Mutating a nanobody against a Chloroflexota TY-Chap domain protein

The starting design was a 126-residue nanobody directed at a TY-Chap central domain-containing protein from Chloroflexota, possibly a single domain of it. All structures and statements about binding come from computed models of the interface, not from measurement. Numbering runs sequentially along each chain, without an antibody scheme.

Target: MVFKRPAKKQNEADLQSYASTVAQILLGIGIDPQQAAMPVQQGYGWNFKRGSALVEIYIAVHEGVGYLQVLSPLIELPQANLLPLYRRLLEINLQITAAALGIHNDVVYVFHERPLEGMDAKEAGDIINMIGGYADDLDDKLVQEFGGRLYGRI

Starting design: QVQLVESGGGLVQAGDSLRLSCAASGRTSEIYAMAWFRQAPGKEREFVAAIILNIDHTYYADSVRGRFTISKDNAKNTVNLRMNSLKSEDTAIYYCAASLGGLGLRPWYPGDYNYWGQGTQVTVSS

The nanobody sat against a group of target strands and loops, mainly through CDR2 and CDR3. Binder Asn54 hydrogen-bonded to the target's backbone at residues 35 to 37 and to its Asn47, while binder Tyr32 lay against target Met38. In CDR3, Leu103 rested on target Leu71, His104 and Tyr109, Arg106 engaged target Asn105, Asp106 and Val107, and Trp108 reached target Glu76, Tyr151 and Ile154.

The first design, W108Y, was expected to reduce affinity sharply. Binder Trp108 had hydrogen-bonded to target Glu76 and packed against Tyr151 and Ile154, but the tyrosine version could not be placed reliably. Tyrosine can also donate a hydrogen bond, though its smaller ring probably could not cover this surface while doing so.

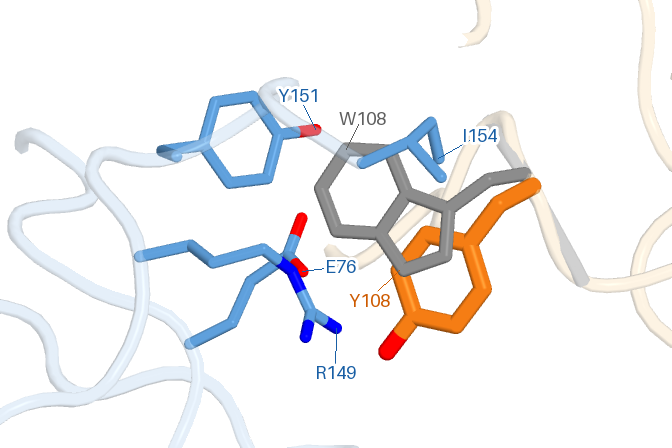
W108Y near target Glu76, Tyr151 and Ile154, with the old side chain gray, the new one orange and target residues blue. Here and below, any dashes link polar atoms that lie close in one sampled model; only those that persist from model to model count as bonds in the text.

Combining N54A, G102F, L105V and R106K gave a large predicted loss and no dependable pose. Alanine could not supply the side-chain hydrogen bonds of binder Asn54, and lysine kept Arg106's charge without its broad guanidinium group. Either might have mattered, as might the other two mutations.

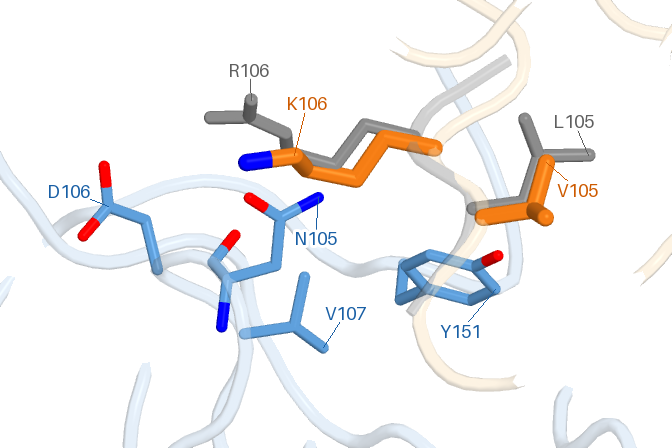
R106K and L105V laid onto the earlier pose, beside target Asn105, Asp106, Val107 and Tyr151.

With L105Q, predicted binding was improved. Both residues hydrogen-bonded to target Tyr151 through their backbone. Elsewhere, binder Phe47 gained packing on target Ile154, and binder Tyr59 and Trp108 on target Gly152, while the bond from Tyr32 to target Asn47 and the salt bridge from Arg106 to target Asp106 disappeared. The nanobody may have settled closer to the target's C-terminal loop, although no glutamine side-chain contact explained why. This became the working design.

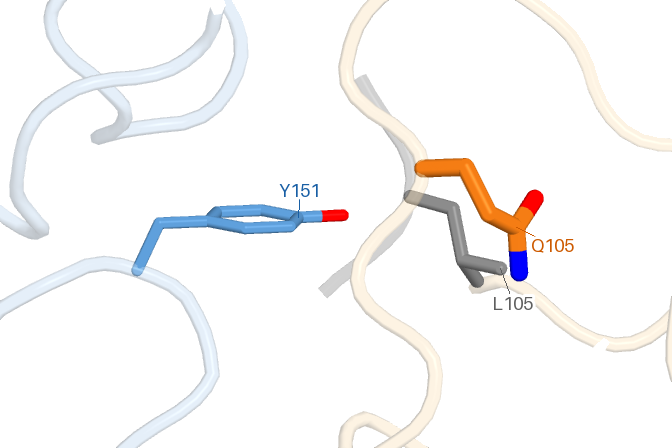
L105Q beside target Tyr151.

The modelled interface deteriorated severely with I55G, Y59D, G104Q and R106N, leaving the binding position uncertain. Binder Ile55, Tyr59 and Arg106 had touched target Asn47, Gly152 and Val107 respectively, and all three became smaller. Lost packing was a plausible cause, though no single mutation could be blamed.

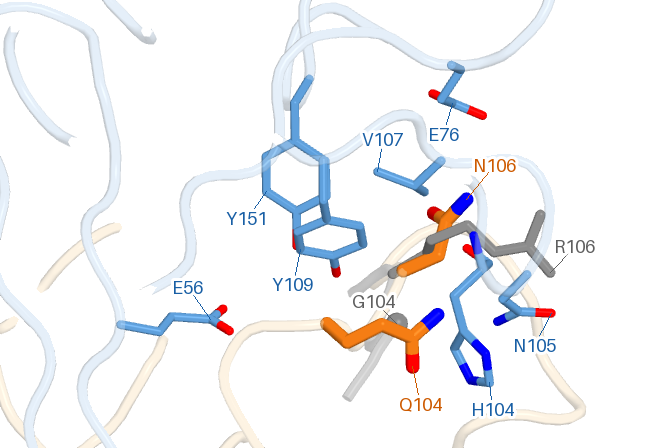
R106N and G104Q superimposed on the earlier pose, near target His104, Asn105, Val107 and Tyr109.

G104F left predicted binding essentially unchanged. Binder Gly104 had made backbone hydrogen bonds to target Asn105 and Tyr109, whereas phenylalanine packed on target Leu71, His104 and Tyr109. Neighbouring Leu103 gave up the last two of those and moved against target Tyr58. The ring seemed to trade one set of contacts for another, and it was not adopted in this design.

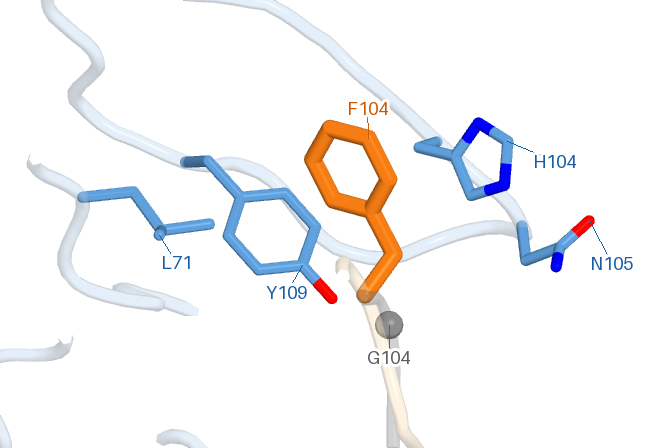
G104F among target Leu71, His104, Asn105 and Tyr109.

E30I, L103R, G104F and Y109R together were predicted to stabilize the complex. Binder Phe104 again occupied the patch formed by target Leu71, His104 and Tyr109, and Arg103 lay along target Tyr58, Gln69 and Leu71. Arginine's long chain and polar tip plausibly suited that mixed surface. Binder Asp62 also gained packing on target Ile154, though Arg65 came near the like-charged target Arg153.

Binder residue 30 only grazed target Pro39 before and after, and residue 109 had no lasting contact in either form. Since G104F alone had been neutral, the gain apparently needed at least one companion mutation, but none was isolated. All four joined L105Q in the working design.

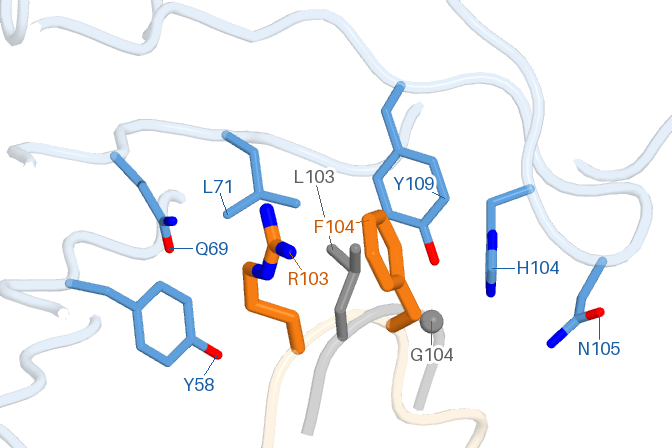
L103R and G104F against target Tyr58, Gln69, Leu71, His104 and Tyr109.

A steep predicted loss followed I30G, Y32F, I55F and W108Y, with no trustworthy placement. The set altered binder side chains resting on target Met38 and Asn47 and removed the tryptophan at target Glu76. Given its earlier result alone, W108Y may have been enough to cause the loss.

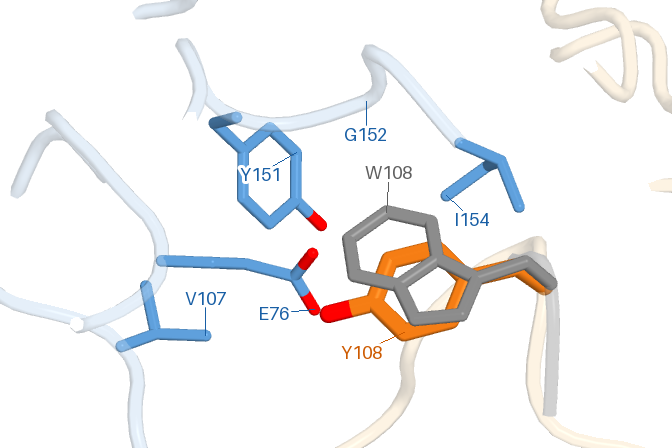
W108Y laid onto the earlier pose, near target Glu76, Tyr151, Gly152 and Ile154.

The design carrying S29Y, I52N, I55H and R106H was predicted to destabilize the complex greatly, and its orientation was unresolved. Binder Ser29 and Ile52 had been at the margins of contact, while Ile55 had packed on target Asn47. Arg106 had bonded to the backbone of target Asn105 and lain on Val107, a reach that histidine may have lacked. The individual effects remained unknown.

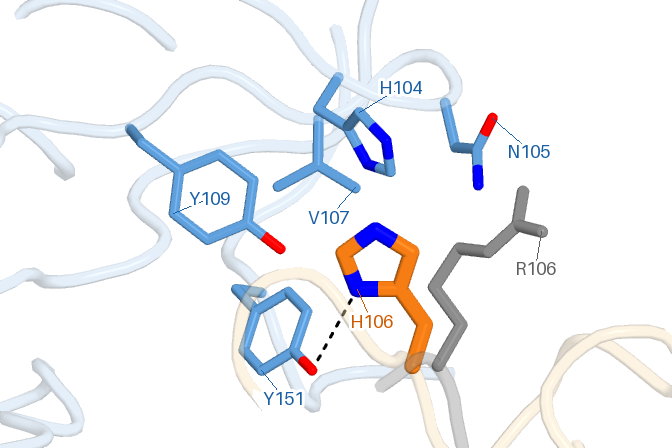
R106H near target His104, Asn105 and Val107.

Predicted binding was much reduced by I30V, Y32Q, G102F and F104L, which yielded no convincing complex. Aromatic rings were removed from beside target Met38 and from the patch around target Leu71. Another was added at binder Gly102, whose backbone had hydrogen-bonded to target Tyr58 and which may have had little spare room. These possibilities could not be separated.

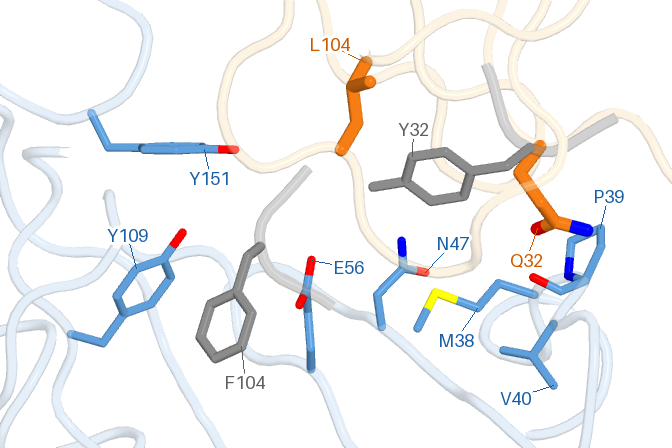
F104L and Y32Q superimposed on the earlier pose, with target Met38, Asn47 and Tyr109.

I55F, H57S, R103F and W108Y were expected to reduce affinity markedly, and the model found no secure fit. Binder His57 had packed on target Lys49, and Arg103 on the surface around target Gln69. Replacing them could have contributed, but W108Y again offered a possible explanation by itself.

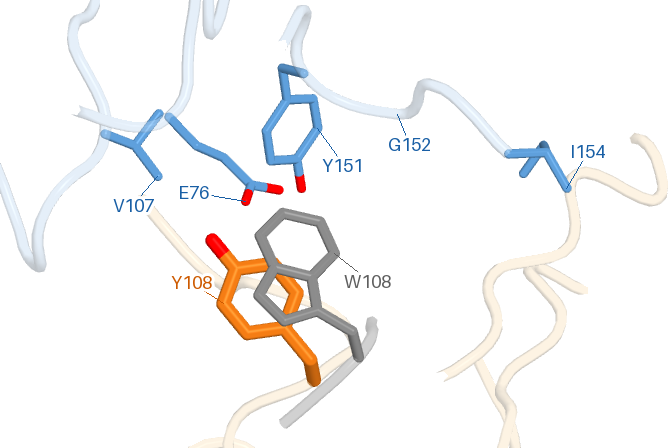
W108Y beside target Glu76, Val107, Tyr151 and Ile154.

Y32K, H57F, Y59R and F104S produced a large predicted loss. Binder Lys32 formed a salt bridge with target Glu56, and Phe57 extended its packing from target Lys49 to Leu54, Tyr151 and Gly152. Binder Arg59 left the tyrosine's contacts with target Tyr151 and Gly152 to pair with Glu76, but approached the positive target Arg149. Binder Ser104 made no sustained contact where phenylalanine had packed. The new salt bridges apparently could not offset the lost aromatic packing and possible repulsion.

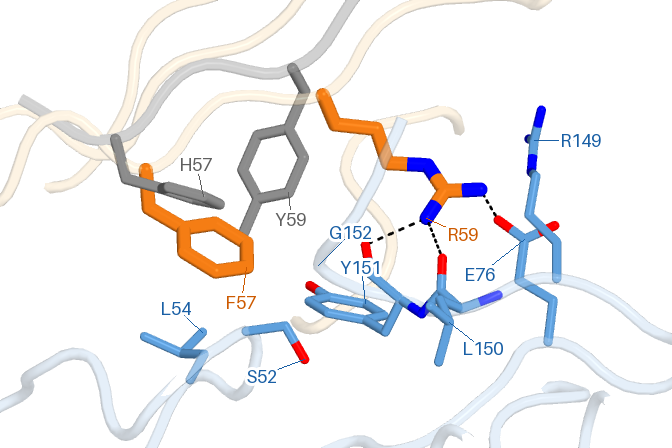
Y59R and H57F near target Leu54, Glu76, Arg149, Tyr151 and Gly152.

With I52P alone, the modelled interface deteriorated badly. Binder Ile52 had only brushed target Asn47 and Leu54, and proline made no steady contact. Binder Tyr32 and His57 gained hydrogen bonds, but Asn54 lost its packing on target Met38 and Trp108 lost its bond to target Glu76. These wider changes suggested that isoleucine supported the shape of the binding loops.

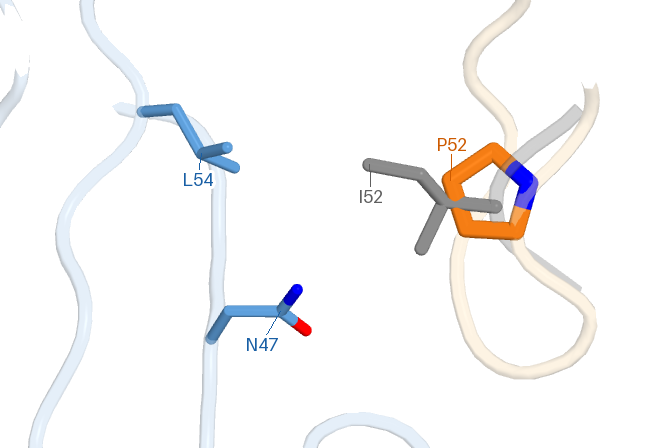
I52P beside target Asn47 and Leu54.

R103P was predicted to destabilize the complex strongly. Proline kept contact with target Tyr58 but no longer reached Gln69 or Leu71, and binder Gly102 lost its backbone bond to Tyr58. Both leucine and arginine had been accommodated here, so proline's short reach and constrained backbone seemed likelier causes than the missing charge.

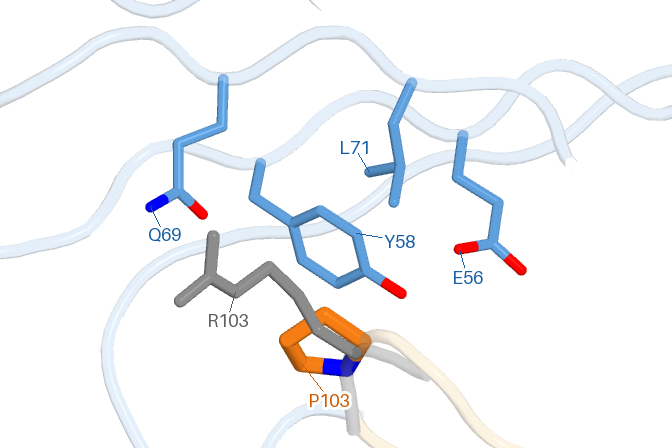
R103P near target Tyr58, Gln69 and Leu71.

For G101P, predicted binding was reduced. Binder Gly101 had scarcely met target Gln41, whereas proline packed on target Pro39 and Val40. However, binder Asn54 lost its packing on target Met38. The added contact may have come at the cost of a loop shape that glycine allowed.

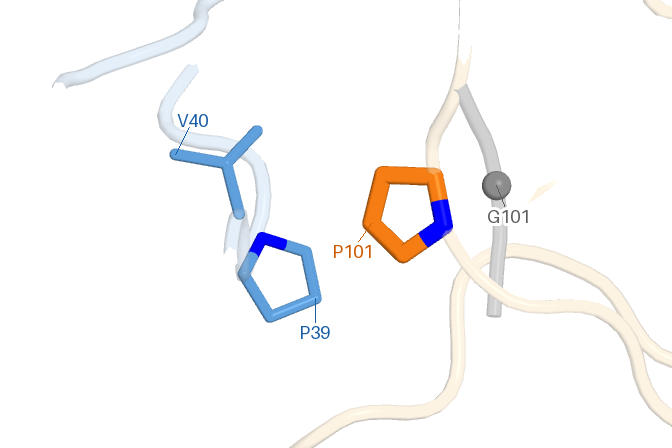
G101P against target Pro39 and Val40.

F104P brought a heavy predicted loss, with no reliable pose. It removed the binder ring lying on target Leu71, His104 and Tyr109. Glycine had served about as well without a ring, so proline probably also forced an unsuitable backbone shape or prevented glycine's hydrogen bonding.

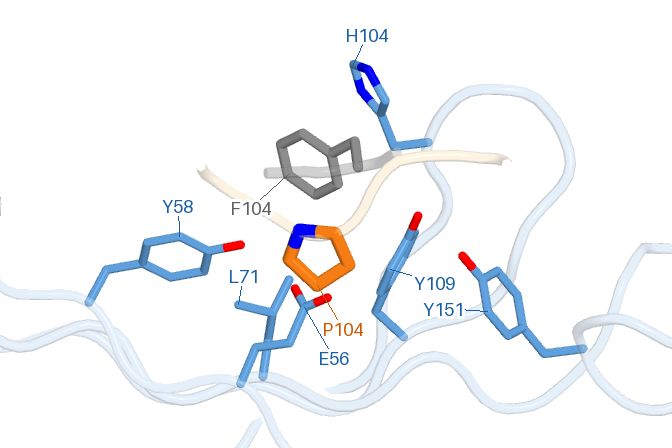
F104P laid onto the earlier pose, near target Leu71, His104 and Tyr109.

The best design overall carried E30I, L103R, G104F, L105Q and Y109R. Its predicted binding was far better than that of the starting design, and its interface was modelled with confidence.

Final design: QVQLVESGGGLVQAGDSLRLSCAASGRTSIIYAMAWFRQAPGKEREFVAAIILNIDHTYYADSVRGRFTISKDNAKNTVNLRMNSLKSEDTAIYYCAASLGGRFQRPWRPGDYNYWGQGTQVTVSS

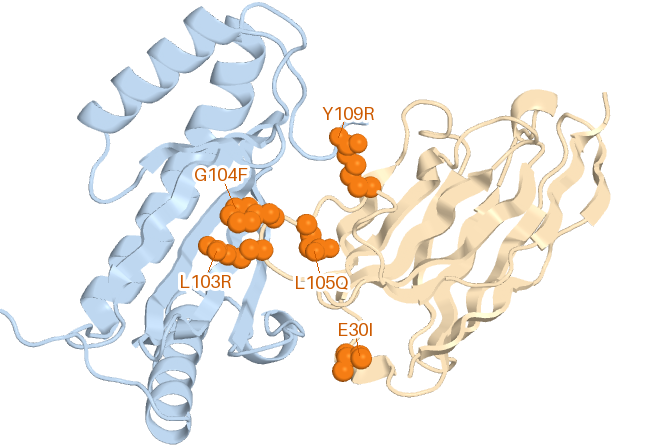
The final complex, with the target pale blue, the binder pale orange and side chains differing from the start as orange spheres.

For this target, the predictions favored an interface led by CDR3. They preferred tryptophan to tyrosine at binder position 108, bonding to target Glu76 and covering Tyr151 and Ile154, and glutamine to leucine at 105. A long side chain at 103 beside phenylalanine at 104 suited the surface from target Tyr58 to Tyr109, with arginine at 103 favored only as part of a combination. Binder Asn54 and Arg106 supplied hydrogen bonds, and Tyr32, Ile55, His57 and Tyr59 supplied packing. Keeping these appeared prudent, although they were only ever changed in groups.

The predictions disfavored proline at binder positions 52, 101, 103 and 104, even where the original residue hardly touched the target. New salt bridges or extra contacts did not ensure a predicted gain when existing packing was lost.